Researcher: The target is a dihydroxyacetone kinase family protein from Anaeroplasma: MVKEHTSLVEFKFDTQLLIDIADGDIDDAEDSLREFILNELVGDSLVIAAIEGEDKYGNPENFIKVHFHTNEPWLLLAKGQEMGDIYDIVVENMQRQADGLKG

The starting minibinder is: QRIVLRRRIRVDDDVYEAILEEDEGGEIKVSVFLRDEDGQSVDFEIEIEDGRGDVTLEYIDGNRRKKHNFESPGAKNLDEIFELVISFILSQ

Predicted complex (target, then binder):
């Protein structure tokens, strides 16, 4: 008998990344990313933060942090890379985690 | 030598200002302020103090001071502490 006790996860990939914004207004970049996600992607739990500042050496350190639950994380990653260099990329499969598997 | 960093964090229409300080002993303090539309600070203040590698966040929610303990405490540098602060802000 197959065990069937897993909960259904509607948007299975918990997708997070940072986007280095080297040029331009970071608030405009945040707004543009939000509009893209809301109009062209399908998911939930969208969170976007725009961070401006300097590192300890005085160099600009401006980036966007984005978190989104979606079934097509590659679309978010590709959009991020169009906007800037992406890093600290984490994609976890929440349906697998809910099933007791590595996510 | 003492390190002081200032960062601006925008989430939707809310703008936070974070001041991160690290002393010579490696203790880190982060103060976060929510700015209103006139640029004045309002009642959202986060202070983190790490004397033994633990990270406990104290903040004001309305008129109440609350505490949040991070699940993975330990020795942190400024970047790691800042990531915890950002995560906390985003969870509100």

Modeller: All structures and binding effects here are computed predictions, not experimental findings.

Researcher: The first round swaps binder residues R6->Y, I86->F and S87->A. R6 grazes target E52, G53 and E54, I86 rests on target I51, and S87 brushes target K65. Should this variant bind worse than the start?

Modeller: Yes, far worse in the prediction, so the start remains our template, the design we build on. Y6 keeps the same light contacts, F86 shifts to target A49 and K65, and A87 has no steady partner. The ring may fit poorly beside target I51.

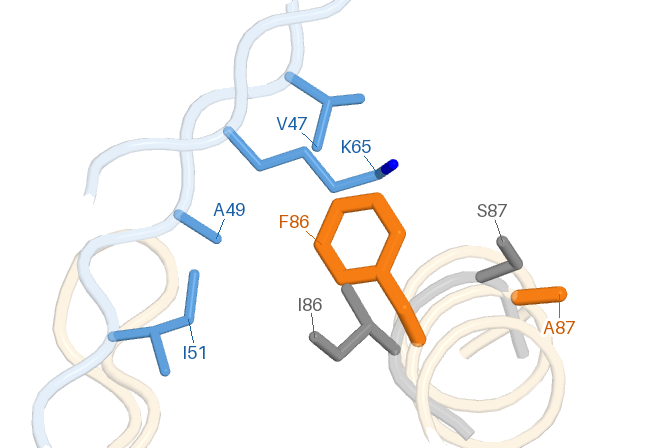
I86->F and S87->A near target A49, I51 and K65, with old side chains gray, new ones orange and target residues blue. These views use one predicted model apiece and draw its polar contacts as dashes; the text goes by what most predictions agree on, which may be fewer bonds.

Researcher: Next come R8->Y, F82->V and L90->A. R8 forms salt bridges with target D27 and E52, while helix residues F82 and L90 cover target I51, V47 and K65. Would one anticipate weaker binding?

Modeller: Yes, much weaker binding is expected. No reliable pose emerges, perhaps because charge pairing and nonpolar bulk are lost together.

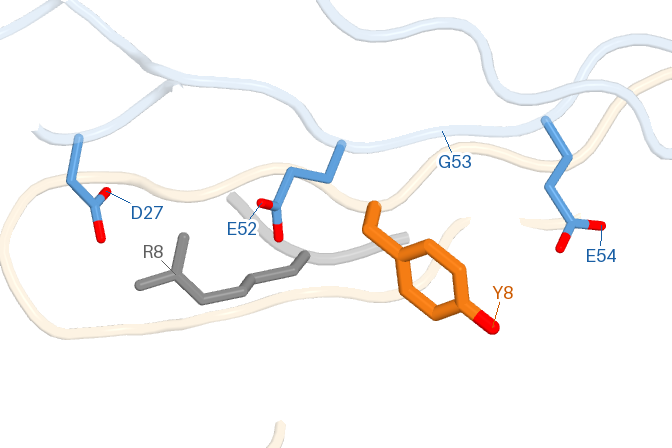
R8->Y near target D27 and E52.

Researcher: I9 and F82 both touch target I51, and R10 pairs with target D27, E30 and D31. What's the verdict on I9->Y, R10->E and F82->W?

Modeller: Unfavourable, with far weaker predicted binding. The binder's placement is uncertain, but glutamate would plausibly repel that acidic patch.

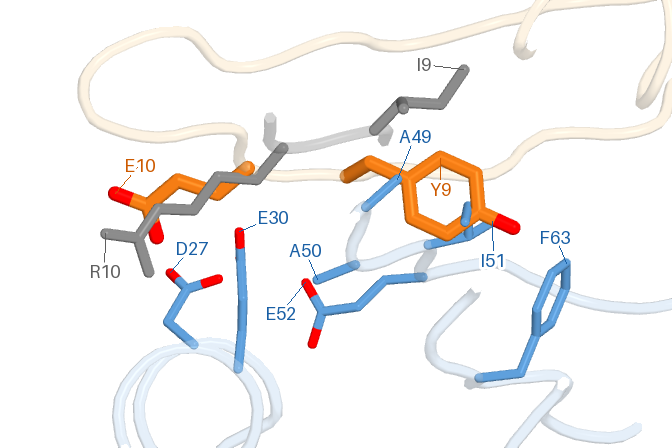
R10->E and I9->Y, overlaid on the template's pose, near target D27, E30 and I51.

Researcher: Now R7->E, R8->I, E83->Y and I86->L. The arginines pair with target E61, D27 and E52, E83 sits near target D88, and I86 meets target I51. The effect?

Modeller: Negative, and strongly so in the model. There is no dependable pose; replacing two positive charges that face acids is a likely cause.

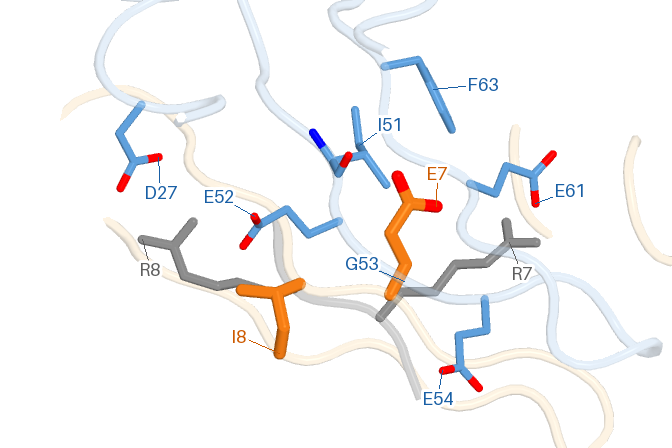
R7->E and R8->I, overlaid on the template's pose, near target D27, E52 and E61.

Researcher: R6 skims the target around G53, while I9 and V11 lie against target I51 and A49. Do R6->K, I9->F and V11->R weaken or strengthen the grip?

Modeller: They are predicted to weaken it greatly. The complex is unresolved, though larger or charged side chains may suit this nonpolar patch poorly.

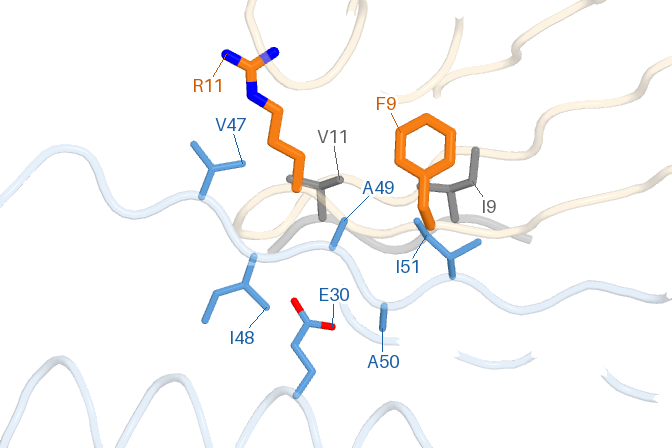
I9->F and V11->R near target A49 and I51.

Researcher: R7 touches target I51 and E61, and R8 pairs with target D27 and E52. How would you classify R7->N with R8->H?

Modeller: Sharply affinity-reducing, as modelled. Again no trustworthy pose appears, consistent with losing favourable charge pairs.

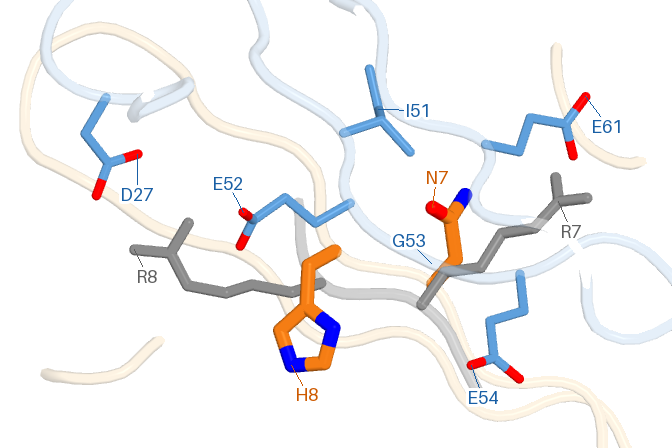
R7->N and R8->H, overlaid on the template's pose, near target D27, E52 and E61.

Researcher: Consider R7->Y and E83->R. R7 contacts target I51 and E61, and E83 faces the like charge of target D88. Should this bind worse than the template?

Modeller: No, it is predicted to bind better, and it becomes the template. Y7 lies over target I51, G53 and E61 and hydrogen-bonds to that glutamate, while R83 forms a salt bridge with target D88. Broader packing and turning repulsion into attraction could both contribute.

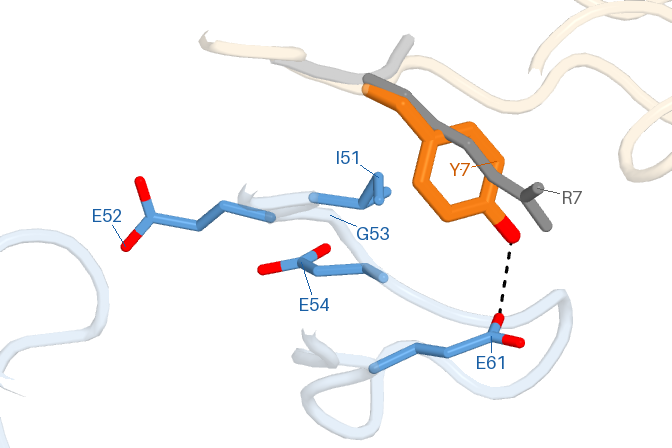
R7->Y near target I51, G53 and E61.

Researcher: L5 leans on target K56, R8 pairs with target D27 and E52, and R10 with target D27, E30 and D31. Would one anticipate weaker binding from L5->M, R8->K and R10->K?

Modeller: No, better binding is expected, and all three swaps enter the template. M5 reaches target D55 as well as K56. K8 and K10 keep salt bridges to target E52 and E30, and backbone hydrogen bonds to target E52 and A50. Binder R6 and Y7 gain bonds to target E54's backbone, so better strand pairing may outweigh the lost bridges.

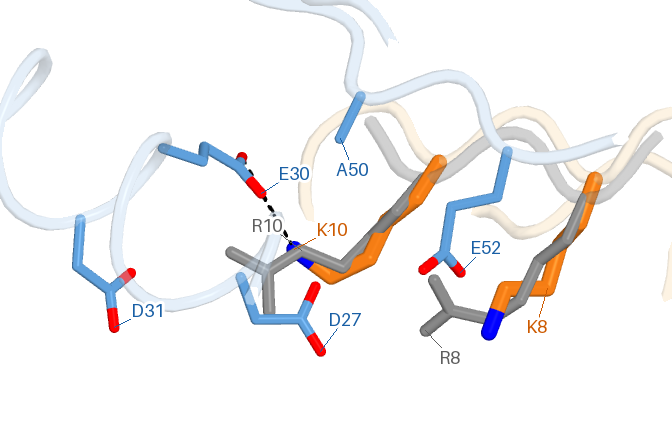
R10->K and R8->K near target D27, E30 and E52.

Researcher: What's the verdict on V4->L, Y7->F, K8->R and F82->A? V4 grazes target D55, Y7 hydrogen-bonds to target E54 and E61, K8 pairs with target E52, and F82 covers target I51 and F63.

Modeller: Unfavourable: computed binding is far weaker. L4 and A82 lack steady contacts, F7 keeps only target I51, and R8 switches to target D27 and the backbone of A50. That suggests the strand slips out of alignment.

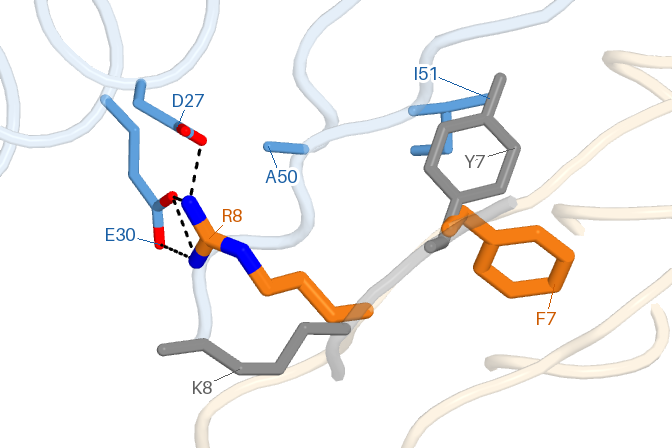
Y7->F and K8->R near target D27, A50 and I51, with the old binder overlaid on the new pose.

Researcher: Take Y7->F and F82->A, at those same contacts, with H68->L and L84->E, where neither old residue steadily touches the target. The effect?

Modeller: Negative, by a large predicted margin. F7 still packs against the target but cannot make tyrosine's hydrogen bonds, and A82 loses contact. Both losses may matter. L68 and E84 remain off the interface.

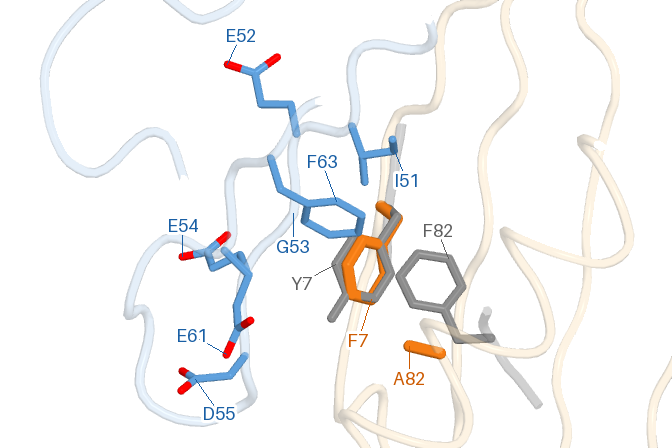
Y7->F and F82->A near target I51, E61 and F63.

Researcher: V4 only brushes target D55, and V85 has no steady target partner. Do V4->L and V85->A weaken or strengthen the grip?

Modeller: They weaken it greatly in the model. L4 grazes target D55 and K56, and A85 makes no lasting contact. Binder I3 loses target K56, and Y7 its bond to target E54, but contacts at the swapped positions don't explain the drop.

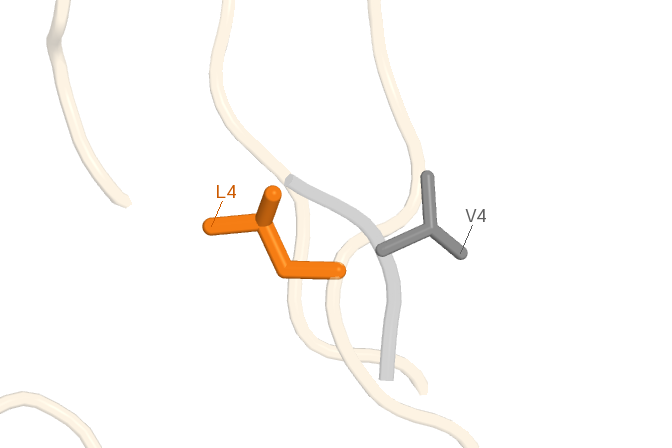
V4->L, with no target residue close enough to draw.

Researcher: Classify M5->E, V11->W, F82->W and R83->Y. On the target, M5 meets D55 and K56, V11 meets A49, F82 meets I51 and F63, and R83 meets D88.

Modeller: Strongly affinity-reducing, by prediction, with no reliable placement. Two tryptophans may crowd the interface, and tyrosine cannot replace the salt bridge.

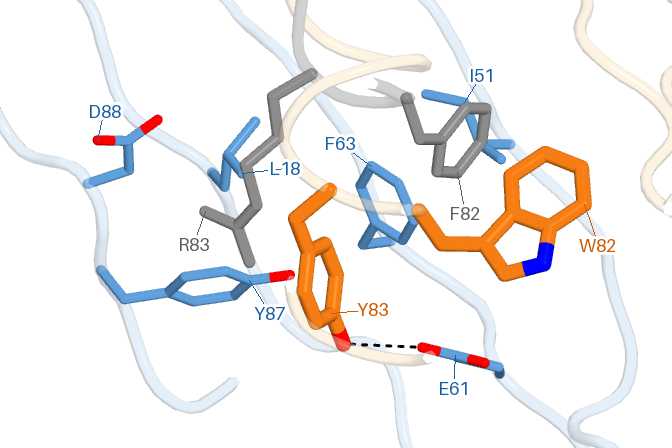
R83->Y and F82->W near target I51, F63 and D88.

Researcher: Now M5->K, K10->R, D79->Q and F82->Y. M5 and D79 contact target K56, K10 pairs with target E30, and F82 covers target I51 and F63. Should this bind worse?

Modeller: Yes, the prediction is far worse. K5 pairs with target E61 and R10 adds target D27, but Q79 merely grazes target E61 and Y82 disengages. The new salt bridges apparently cannot offset the lost contacts.

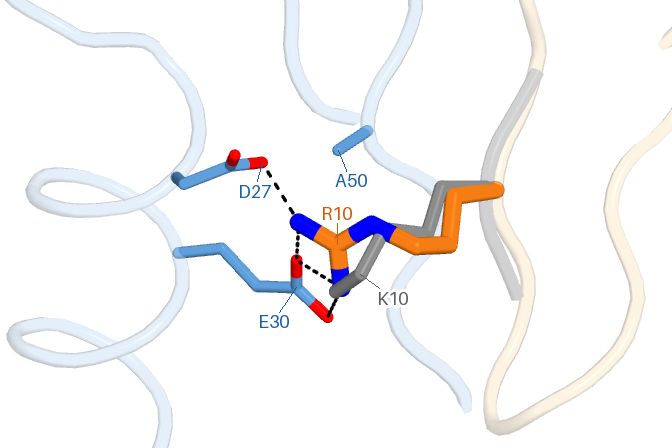
K10->R near target D27, E30 and A50.

Researcher: M5 touches target D55 and K56, I9 target I51, and L90 target V47, A49 and K65. Would one anticipate weaker binding from M5->E, I9->T and L90->I?

Modeller: Yes, much weaker binding is expected. The pose is uncertain, but an acid beside target D55 and a more polar neighbour for target I51 could both hurt.

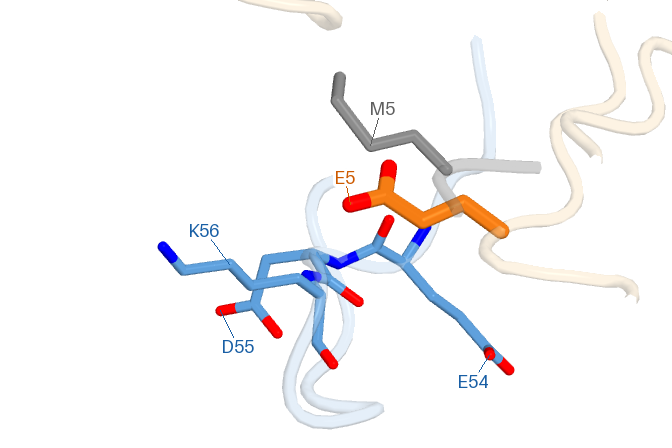
M5->E near target E54, D55 and K56.

Researcher: What's the verdict on Y7->F, I9->V and F82->A? All three old residues converge on target I51.

Modeller: Unfavourable, with far weaker modelled binding. F7 and V9 touch only target I51, A82 has no steady partner, and binder V11 leaves target A49. Trimming this cluster probably loosens the surrounding interface.

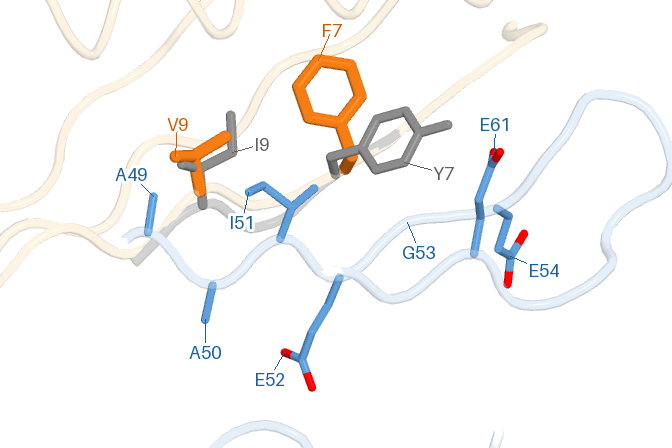
Y7->F and I9->V near target A49, I51 and E61.

Researcher: Take V4->L, V11->I, D12->R and L90->M. V4 skims target D55, V11 rests on target A49, D12 pairs with target R34, and L90 covers target V47, A49 and K65. The effect?

Modeller: Positive: predicted binding improves, and this becomes the template. L4 has no steady contact, I11 keeps target A49, R12 trades the salt bridge for packing against target V47, and M90 adds target V66. Fuller coverage of this patch may explain the gain, though no swap is isolated.

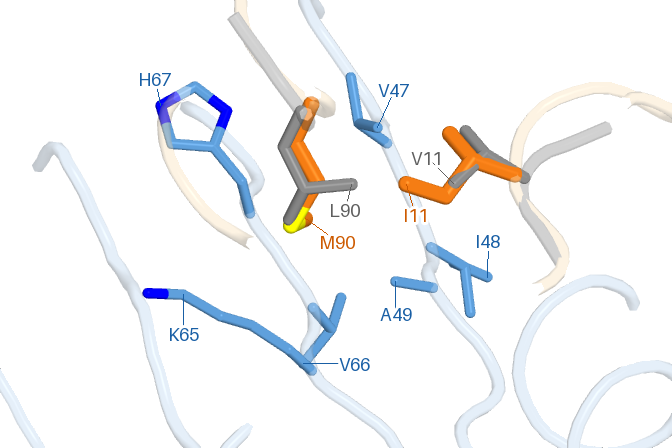
L90->M and V11->I near target V47, A49, K65 and V66.

Researcher: Which design is best overall?

Modeller: That one, combining rounds seven, eight and sixteen. It has a confident modelled interface and is predicted to bind far better than the start: QRILMRYKIKIRDDVYEAILEEDEGGEIKVSVFLRDEDGQSVDFEIEIEDGRGDVTLEYIDGNRRKKHNFESPGAKNLDEIFRLVISFIMSQ

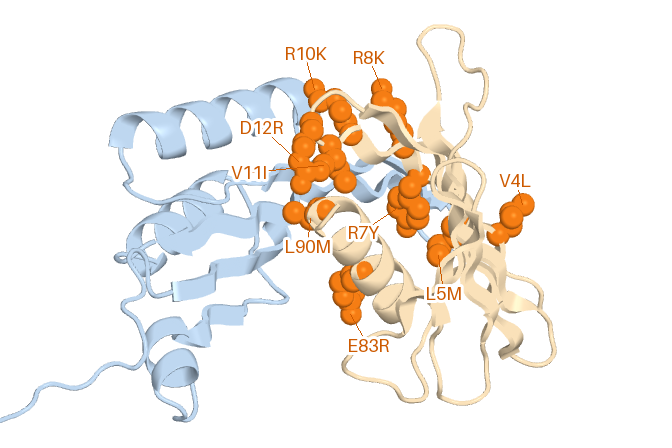
The final complex, with the target pale blue, the binder pale orange and side chains that differ from the start as orange spheres.

Researcher: What does this target want from a binder?

Modeller: The predictions favour a binder strand paired with the backbone of target A50 and E52. Along it, they favour positive side chains at 8 and 10 facing the target's acids, with lysine sufficient, tyrosine at 7 for packing and hydrogen bonds, methionine at 5, and isoleucines at 9 and 11 over target I51 and A49. On the binder's helix, they favour F82 and I86 against target I51 and F63, arginine at 83 opposite target D88, and methionine at 90 beside target V47.

The swaps come in groups, so individual effects are inferred. Still, the predictions argue against acids at binder positions 5, 7 and 10, uncharged residues at 8, very bulky ones at 9 and 11, removing Y7's hydroxyl, and replacing F82.